Student: The target is human NLRP10 (NACHT, LRR and PYD domains-containing protein 10).

Target sequence: SLVVLQGSAGTGKTTLARKMVLDWATGTLYPGRFDYVFYVSCKEVVLLLESKLEQLLFWCCGDNQAPVTEILRQPERLLFILDGFDELQRPFEEKLKKRGLSPKESLLHLLIRRHTLPTCSLLITTRPLALRNLEPLLKQARHVHILGFSEEERARYFSSYFTDEKQADRAFDIVQKNDILYKACQVPGICWVVCSWLQGQMERGKVVLETPRNSTDIFMAYVSTFLPPDDDGGCSELSRHRVLRSLCSLAAEGIQHQRFLFEEAELRKHNLDGPRLAAFLSSNDYQLGLAIKKFYSFRHISFQDFFHAMSYLVKEDQ

Starting nanobody: EVQLVESGGGLVQPGGSLRLSCAASGFTFSYYAMAWYRQAPGKGRELVAGITSEGYTSYADSVKGRFTISRDNAKNTLYLQMNSLRPEDTAVYYCAAQRSGFYTWGTPDYWGQGTLVTVSS

Computed backbone of the complex, before any changes:
């Protein structure tokens, strides 16, 4: 069977996908249905050098000695979770062209079109904006929509986010007093930004006097809290504006080219120091052949979307 | 319970050699990429060398050609052979382990307690 799990940015699609893998592993989800469950991050698939099923399995297992023959003996007992179809990077298709392969020959497209392992189960997570690209590949799919946090789930999120119960209570009280902000926290990605912002304010000893009233204000409050000061003590305000413009430029270039992983060289092109910007960018090292390369991504896809949108506002003013 | 226990640190003269070991338990060693980090007084931790579960290695520029990382999956042990030691190599050396569905070097999942290496005349 094939299920498409859709929802706006930040609605917890990745968290749900990872939780499903854990719940399957503990025996509480789909007991006895699947011999193997494979999690595939679509934004990271561009790093797979070969479009072979064996390589995908080695990738998912983290082990070149995975028992591929045994795994593939009963394909109907396999589940592939393809997380973030909307984050499948366009350079991946260009990479395939360099090797003489068309996008139709890519492993992910062959899996989705049911040409490879047609009896396996697929779960695909995506934002709705990518459905135009996904639907032509589907034969029969169930569609499930993720709507966000209930009021009880929001309360639990605040309680679990803060290690100190008093901090959690103060933060939740602040949010509950602003009906618009409280409703915005229905979106888990926004809820995370709000919690991170409030935690940062509390750690800096600041008192929250006014709360943001919309998504843009929420992200701006986060940016204002975590954008680092200039190390040299010079024109720190000018340096902060430059870094902000550079983040906007990186995000806009990424969206324009459908790129979500960035090399260190790309950060340097935009005059960004990745380690100093950990509040906005996360990093991982990847083994690519004999080389180890560091790649960065925005901590949440919502940041990339936010900075991209901000870049249009700057351009519009000019 | 996961444990990473470093050994082999000590005092050595400049130009000398040391071999560090890290005994691992509480997880399937062969599924993890392993690394050595070091922390000099007053500085942050820095990656010195890493080795994937498949045996591919990476080195910081400051130690390239002088240090050799290796692993023995049968003994669940990680090694660092340090040759041509310099006073600036003085630091606490930490063993670290990371699991991923990729050949990746992110933030380590587990850390050892560290072993002190002092290089002085």
């Amino acid at each position: 069977s094939l299920v498409v799990l859709q929802g706006s940015a930040g609605t917890g699609k990745t968290t749900l996908a990872r939780k499903m893998v854990l719940d399957w592993a503990t025996g509480t989800l789909y007991p006895g249905r699947f011999d193997y469950v494979f999690y595939v991050s679509c934004k990271e698939v561009v790093l797979l050098l070969e479009s072979k099923l064996e390589q995908l399995l080695f990738w998912c297992c983290g082990d070149n000695q995975a028992p591929v023959t045994e795994i593939l003996r009963q394909p109907e007992r396999l589940l592939f979770i393809l997380d973030g179809f909307d984050e499948l990077q366009r350079p991946f298709e260009e990479k395939l062209k360099k090797r003489g392969l068309s996008p139709k020959e890519s492993l992910l497209h062959l899996l989705i079109r049911r040409h490879t392992l047609p009896t396996c189960s697929l779960l695909i997570t995506t934002r709705p904006l990518a459905l135009r690209n996904l639907e032509p590949l589907l034969k029969q799919a169930r569609h499930v929509h993720i709507l966000g946090f209930s009021e009880e789930e929001r309360a639990r999120y605040f309680s679990s986010y803060f290690t100190d119960e008093k901090q959690a209570d103060r933060a939740f009280d602040i949010v509950q007093k602003n009906d618009i902000l409280y409703k915005a926290c229905q979106v888990p990605g926004i809820c995370w930004v709000v919690c991170s912002w409030l935690q940062g304010q509390m750690e800096r000893g600041k008192v929250v006097l006014e709360t943001p009233r919309n998504s843009t204000d929420i992200f701006m409050a986060y940016v204002s809290t975590f954008l680092p000061p200039d190390d040299d003590g010079g024109c720190s305000e000018l340096s902060r504006h430059r870094v902000l413009r550079s983040l906007c430029s990186l995000a806009a270039e990424g969206i324009q080219h459908q790129r979500f992983l960035f090399e260190e060289a790309e950060l340097r092109k935009h005059n960004l120091d990745g380690p100093r910007l950990a509040a906005f960018l996360s990093s991982n090292d990847y083994q690519l052949g004999l080389a180890i390369k560091k790649f960065y991504s925005f901590r949440h896809i919502s940041f990339q979307d936010f900075f991209h949108a901000m870049s249009y506002l700057v351009k519009e003013d000019q | 319970e996961v444990q990473l226990v470093e050994s082999g640190g000590g005092l050595v003269q400049p130009g000398g050699s040391l071999r560090l070991s890290c005994a691992a338990s509480g997880f399937t060693f062969s599924y993890y990429a392993m690394a050595w980090y070091r922390q000099a007084p007053g500085k942050g931790r820095e990656l010195v060398a890493g080795i994937t579960s498949e045996g591919y290695t990476s080195y910081a520029d400051s130690v390239k050609g002088r240090f050799t990382i290796s692993r023995d999956n049968a003994k669940n042990t990680l090694y660092l052979q340090m040759n041509s030691l310099r006073p600036e190599d003085t630091a606490v050396y930490y063993c670290a382990a990371q699991r991923s569905g990729f050949y990746t070097w992110g933030t380590p999942d587990y850390w050892g307690q560290g072993t002190l290496v002092t290089v002085s005349s």

Tutor: All structures and outcomes here are computed, not measured.

Student: The first trial is T107Y in the binder's CDR3, numbering sequentially along each chain. What happens?

Tutor: It outperforms the start by a wide margin in silico and becomes the parent sequence. The start has no reliably predicted pose, whereas Y107 now rests against target C61 and P67. An aromatic ring plausibly covers this nonpolar patch better than a small threonine.

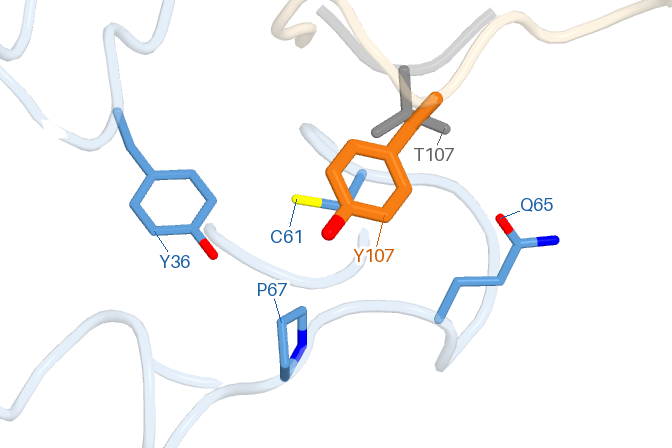
T107Y near target Y36, C61, Q65 and P67, with the old binder overlaid on the new pose, the old side chain gray, the new one orange and target residues blue. Each close-up shows one of several predicted models, with close polar atoms joined by dashes; the text counts only contacts that most of the models share.

Student: What about Y56V/Y103M, in CDR2 and CDR3?

Tutor: The pair underperforms severely and is dropped. In the parent sequence, Y56 lies against target K19 and D23, hydrogen-bonding to the latter, while Y103 contacts target V21 and Y39 and pairs backbones with Y39. Afterward, no dependable pose remains. One or both rings probably help seat the binder.

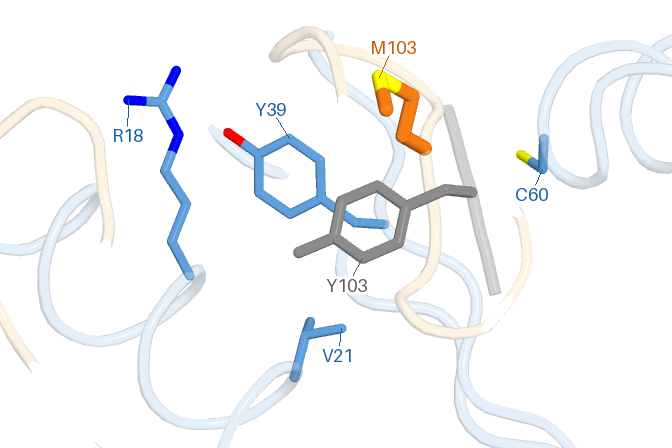
Y103M with target R18, V21, Y39 and C60.

Student: And Y31H/D109R, in CDR1 and CDR3?

Tutor: This slightly outperforms the parent sequence, and both substitutions are kept. Y31 leaned on target N284; H31 instead meets S283 and hydrogen-bonds to its backbone. D109 had no stable partner, while the longer R109 reaches a hydrogen bond with target Q287. Either could explain the gain.

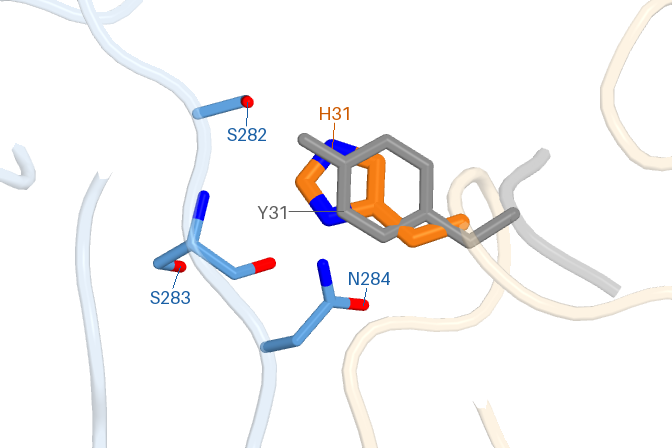
Y31H with target S282, S283 and N284.

Student: How does Q98E in CDR3 fare?

Tutor: It comes out about level, so Q98 stays. Neither side chain holds a steady contact with the target. Elsewhere, binder H31 trades its bond to target S283 for one to R299, and Y107 loses some packing, with no net effect.

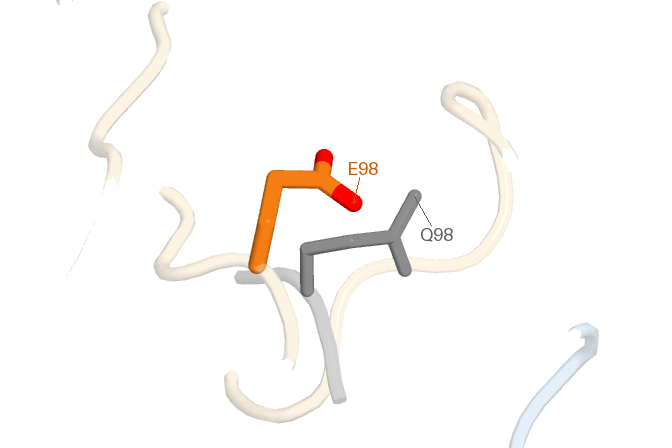
Q98E, with no target residue close enough to be drawn.

Student: What does S100E/T104N do in the same loop?

Tutor: It roughly matches the parent sequence and is not adopted. E100 keeps serine's hydrogen bond to target N284 and adds a salt bridge with R18, but the target's nearby, like-charged E44 may offset that. N104 preserves threonine's bonds to the backbones of target V37 and C60 and its contact with F38, suggesting that another small polar residue fits.

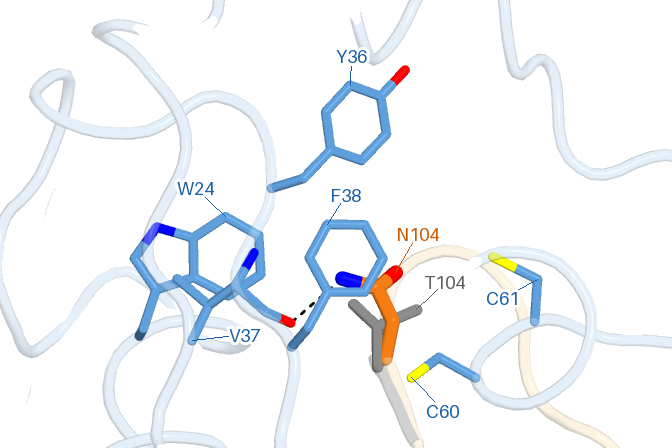
T104N with target residues including V37, F38 and C60.

Student: And Y103V/Y107W/R109Q, all in CDR3?

Tutor: The combination underperforms in silico and is discarded. V103 still pairs backbones with target Y39 but no longer reaches V21. W107 spreads onto target Q65 and I71 yet loses a backbone bond to G62, and Q109 gives up the bond to target Q287. No single substitution can be blamed.

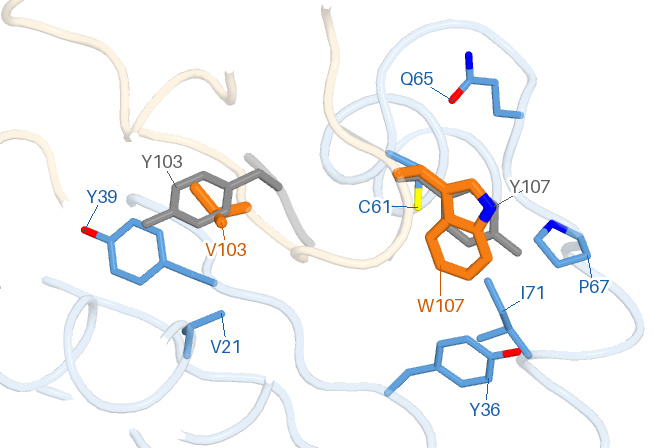
Y107W and Y103V with target residues including V21, Y39, C61, P67 and I71.

Student: What comes of Y32N/R109D?

Tutor: It probably underperforms, though with some doubt, and the parent sequence stands. In CDR1, Y32 bonded to the backbone of target D285, while R109 bonded to target Q287. Neither shorter replacement finds a lasting partner, perhaps for lack of reach.

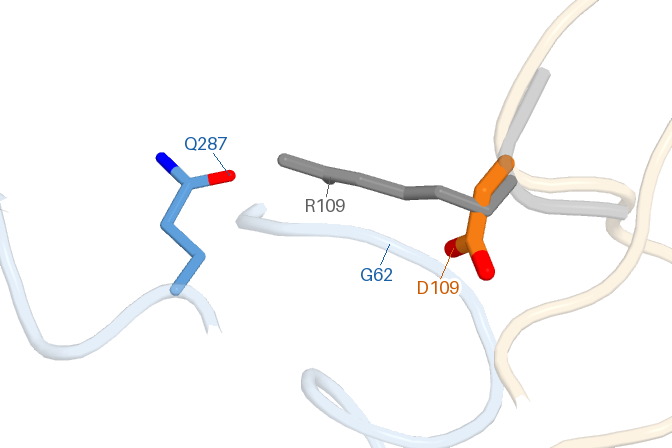
R109D with target G62 and Q287.

Student: How about S100E/G106K/Y110H in CDR3?

Tutor: By a slight margin, it outperforms the parent sequence and replaces it. Where glycine made no steady contact, K106 lies against target W24 and Y36, whose rings could suit lysine's long hydrocarbon stem. E100 loses serine's bond to target N284 and has no regular partner in this model, and position 110 has none before or after. K106 is a plausible contributor, but the trial does not isolate it.

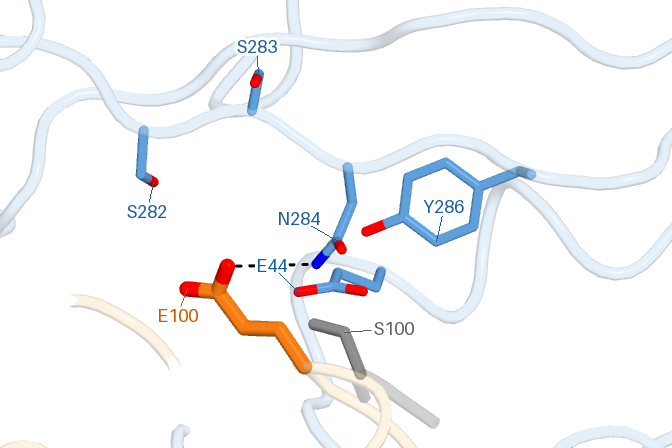
S100E with target E44, S282, S283, N284 and Y286.

Student: What happens with T104W/R109L?

Tutor: It underperforms heavily, and neither substitution is kept. T104 sat against target F38 and bonded to the backbones of V37 and C60; W104 lies on target W24 and A25 instead. L109 touches target G62, losing the bond arginine now makes to the C61 backbone. Binder G101 also loses its backbone pairing with target S41, and F102 leaves target V40 and E44, suggesting that the loop is displaced.

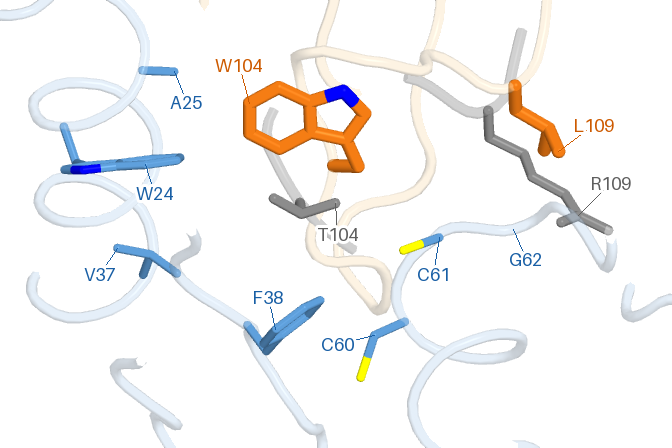
T104W/R109L with target residues including W24, A25, V37, F38 and G62.

Student: And S53Y/K106G, in CDR2 and CDR3?

Tutor: That pair underperforms and is set aside. S53 had no stable contact, and Y53 only grazes target R18 and N284. Returning to glycine at 106 removes the packing against target W24 and Y36, a likely cost, although Y53 may share responsibility.

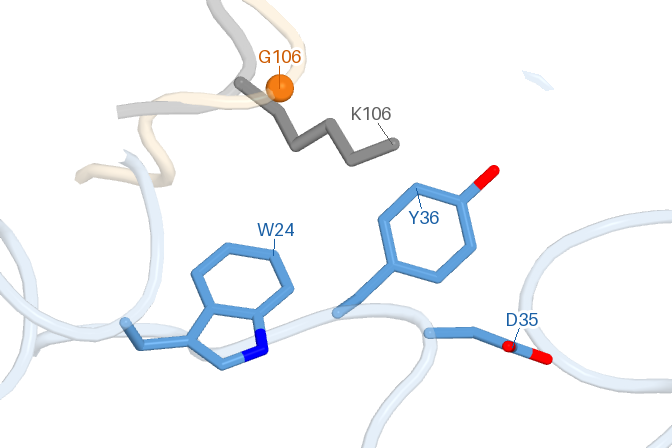
K106G with target W24, D35 and Y36.

Student: What does K106N do alone?

Tutor: It slightly outperforms in silico, giving a new parent sequence. Asparagine retains the contact with target W24 and Y36 and adds a hydrogen bond to the D35 backbone. Other contacts shift too: the backbone of binder Y59 bonds to target T28, while Y107 loses target Y36 and G62. The gain may therefore not be purely local.

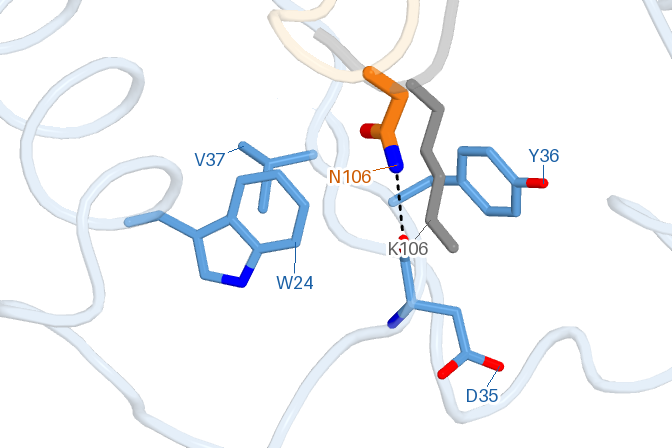
K106N with target W24, D35, Y36 and V37.

Student: And N106W?

Tutor: Tryptophan underperforms, so N106 stays. Local contacts do not explain this, since W106 also meets target W24 and Y36 and bonds to the D35 backbone. Its bulk may shift the binder, as CDR2 loses contacts with target T15, D23 and T28, though it gains a salt bridge to R18.

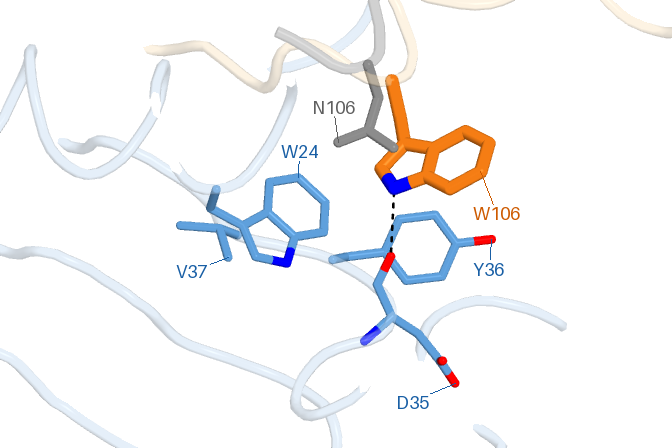
N106W with target W24, D35, Y36 and V37.

Student: How does S30D/H31N/H110Y, across CDR1 and CDR3, compare?

Tutor: Performance is essentially unchanged, and the parent sequence is retained. S30 only brushed target R299, and D30 has no steady partner. H31, by now bonded to the backbone of target A278, gives way to an asparagine bonded to that of S283, perhaps an even trade. Position 110 remains unengaged.

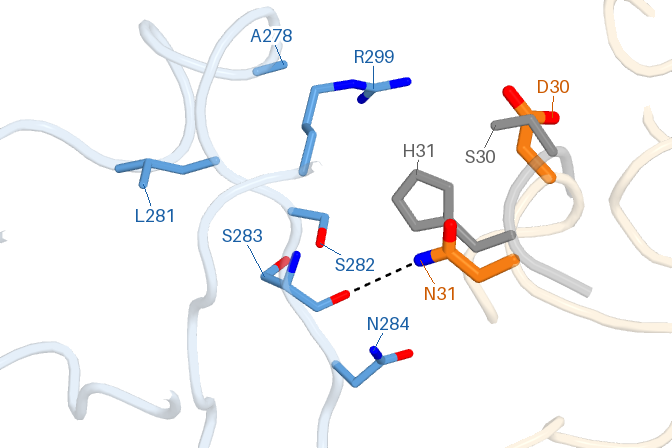
H31N and S30D with target residues including A278, S282, S283 and R299.

Student: What about T104L?

Tutor: Leucine underperforms in silico and is not kept. It touches target Y36, C60 and C61 as well as F38, but loses threonine's hydrogen bond to the V37 backbone. Asparagine kept that bond in a level trial, and tryptophan lost it in a very poor one, so a small polar side chain seems more valuable here than extra packing.

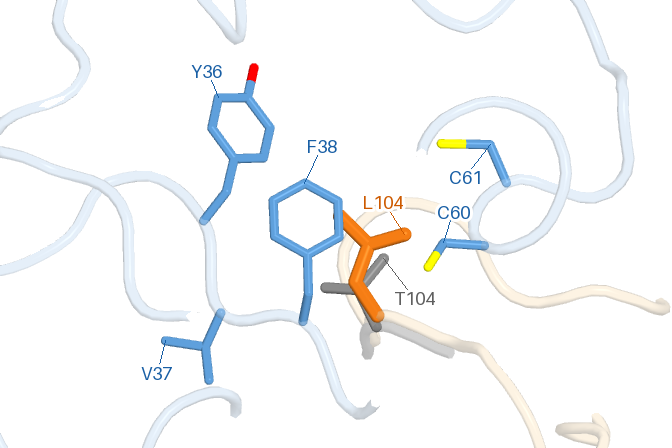
T104L with target Y36, V37, F38, C60 and C61.

Student: And E100Q/H110Y?

Tutor: It about ties with the parent sequence, which stays. In that parent, E100 forms a salt bridge with target R18, whereas Q100 merely skims R18, Y39 and N284. Binder E54 picks up a salt bridge to R18, which may compensate. Neither residue at 110 makes steady contact.

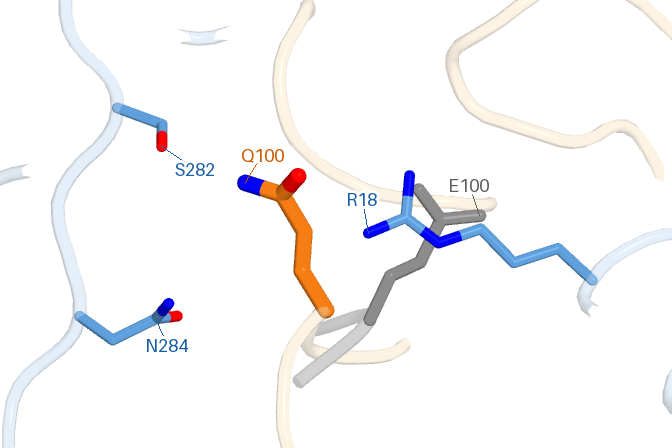
E100Q with target R18, S282 and N284.

Student: What is the result of E100M/N106G?

Tutor: It underperforms and is rejected. M100 rests on target N284 instead of pairing with R18, and G106 loses target W24, Y36 and D35. Since the previous trial tolerates losing E100's salt bridge, glycine is the likelier cause, but the two are not separated.

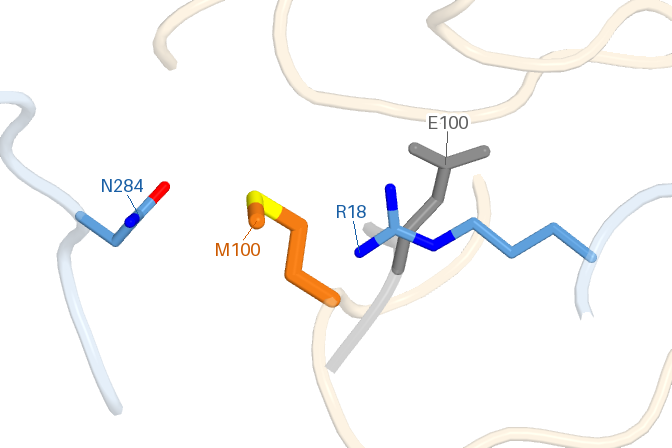
E100M with target R18 and N284.

Student: Which design is best overall?

Tutor: The one carrying Y31H/S100E/G106N/T107Y/D109R/Y110H. It far outperforms the start in silico, and its interface is predicted with confidence.

Final sequence: EVQLVESGGGLVQPGGSLRLSCAASGFTFSHYAMAWYRQAPGKGRELVAGITSEGYTSYADSVKGRFTISRDNAKNTLYLQMNSLRPEDTAVYYCAAQREGFYTWNYPRHWGQGTLVTVSS

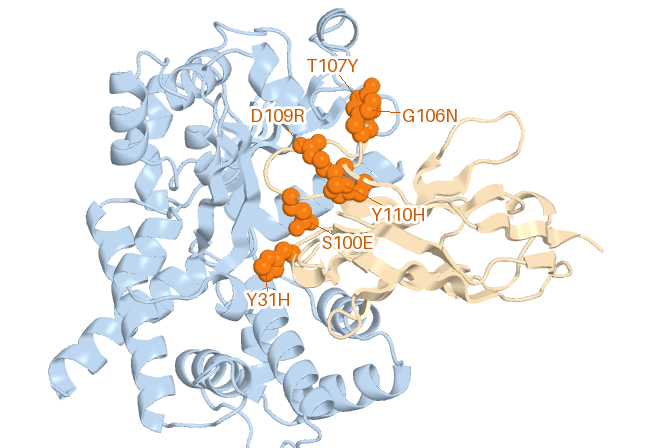
The whole final complex, with the target pale blue, the binder pale orange and side chains that differ from the start as orange spheres.

Student: So what does this target want from a binder?

Tutor: The predictions favor a CDR3 laid along the target strand from Y36 to S41. Binder G101 and Y103 pair backbones with target S41 and Y39, and a small polar residue at 104 bonds to the backbone of target V37. Aromatic side chains cover the surrounding surface: F102 on target V40, V45, L56 and W59, Y103 on V21 and Y39, and W105 on V21, L22 and A25. Tyrosine at 107, against target C61 and P67, brings the largest gain, and asparagine does best among the residues tried at 106.

In support, binder Y56 rests on target K19, while H31, E54, S58 and R109 supply hydrogen bonds. Binder positions 98, 100 and 110 appear more tolerant. The predictions disfavor bulky nonpolar residues at 104, tryptophan and probably glycine at 106, and replacing the rings at 56 and 103 together.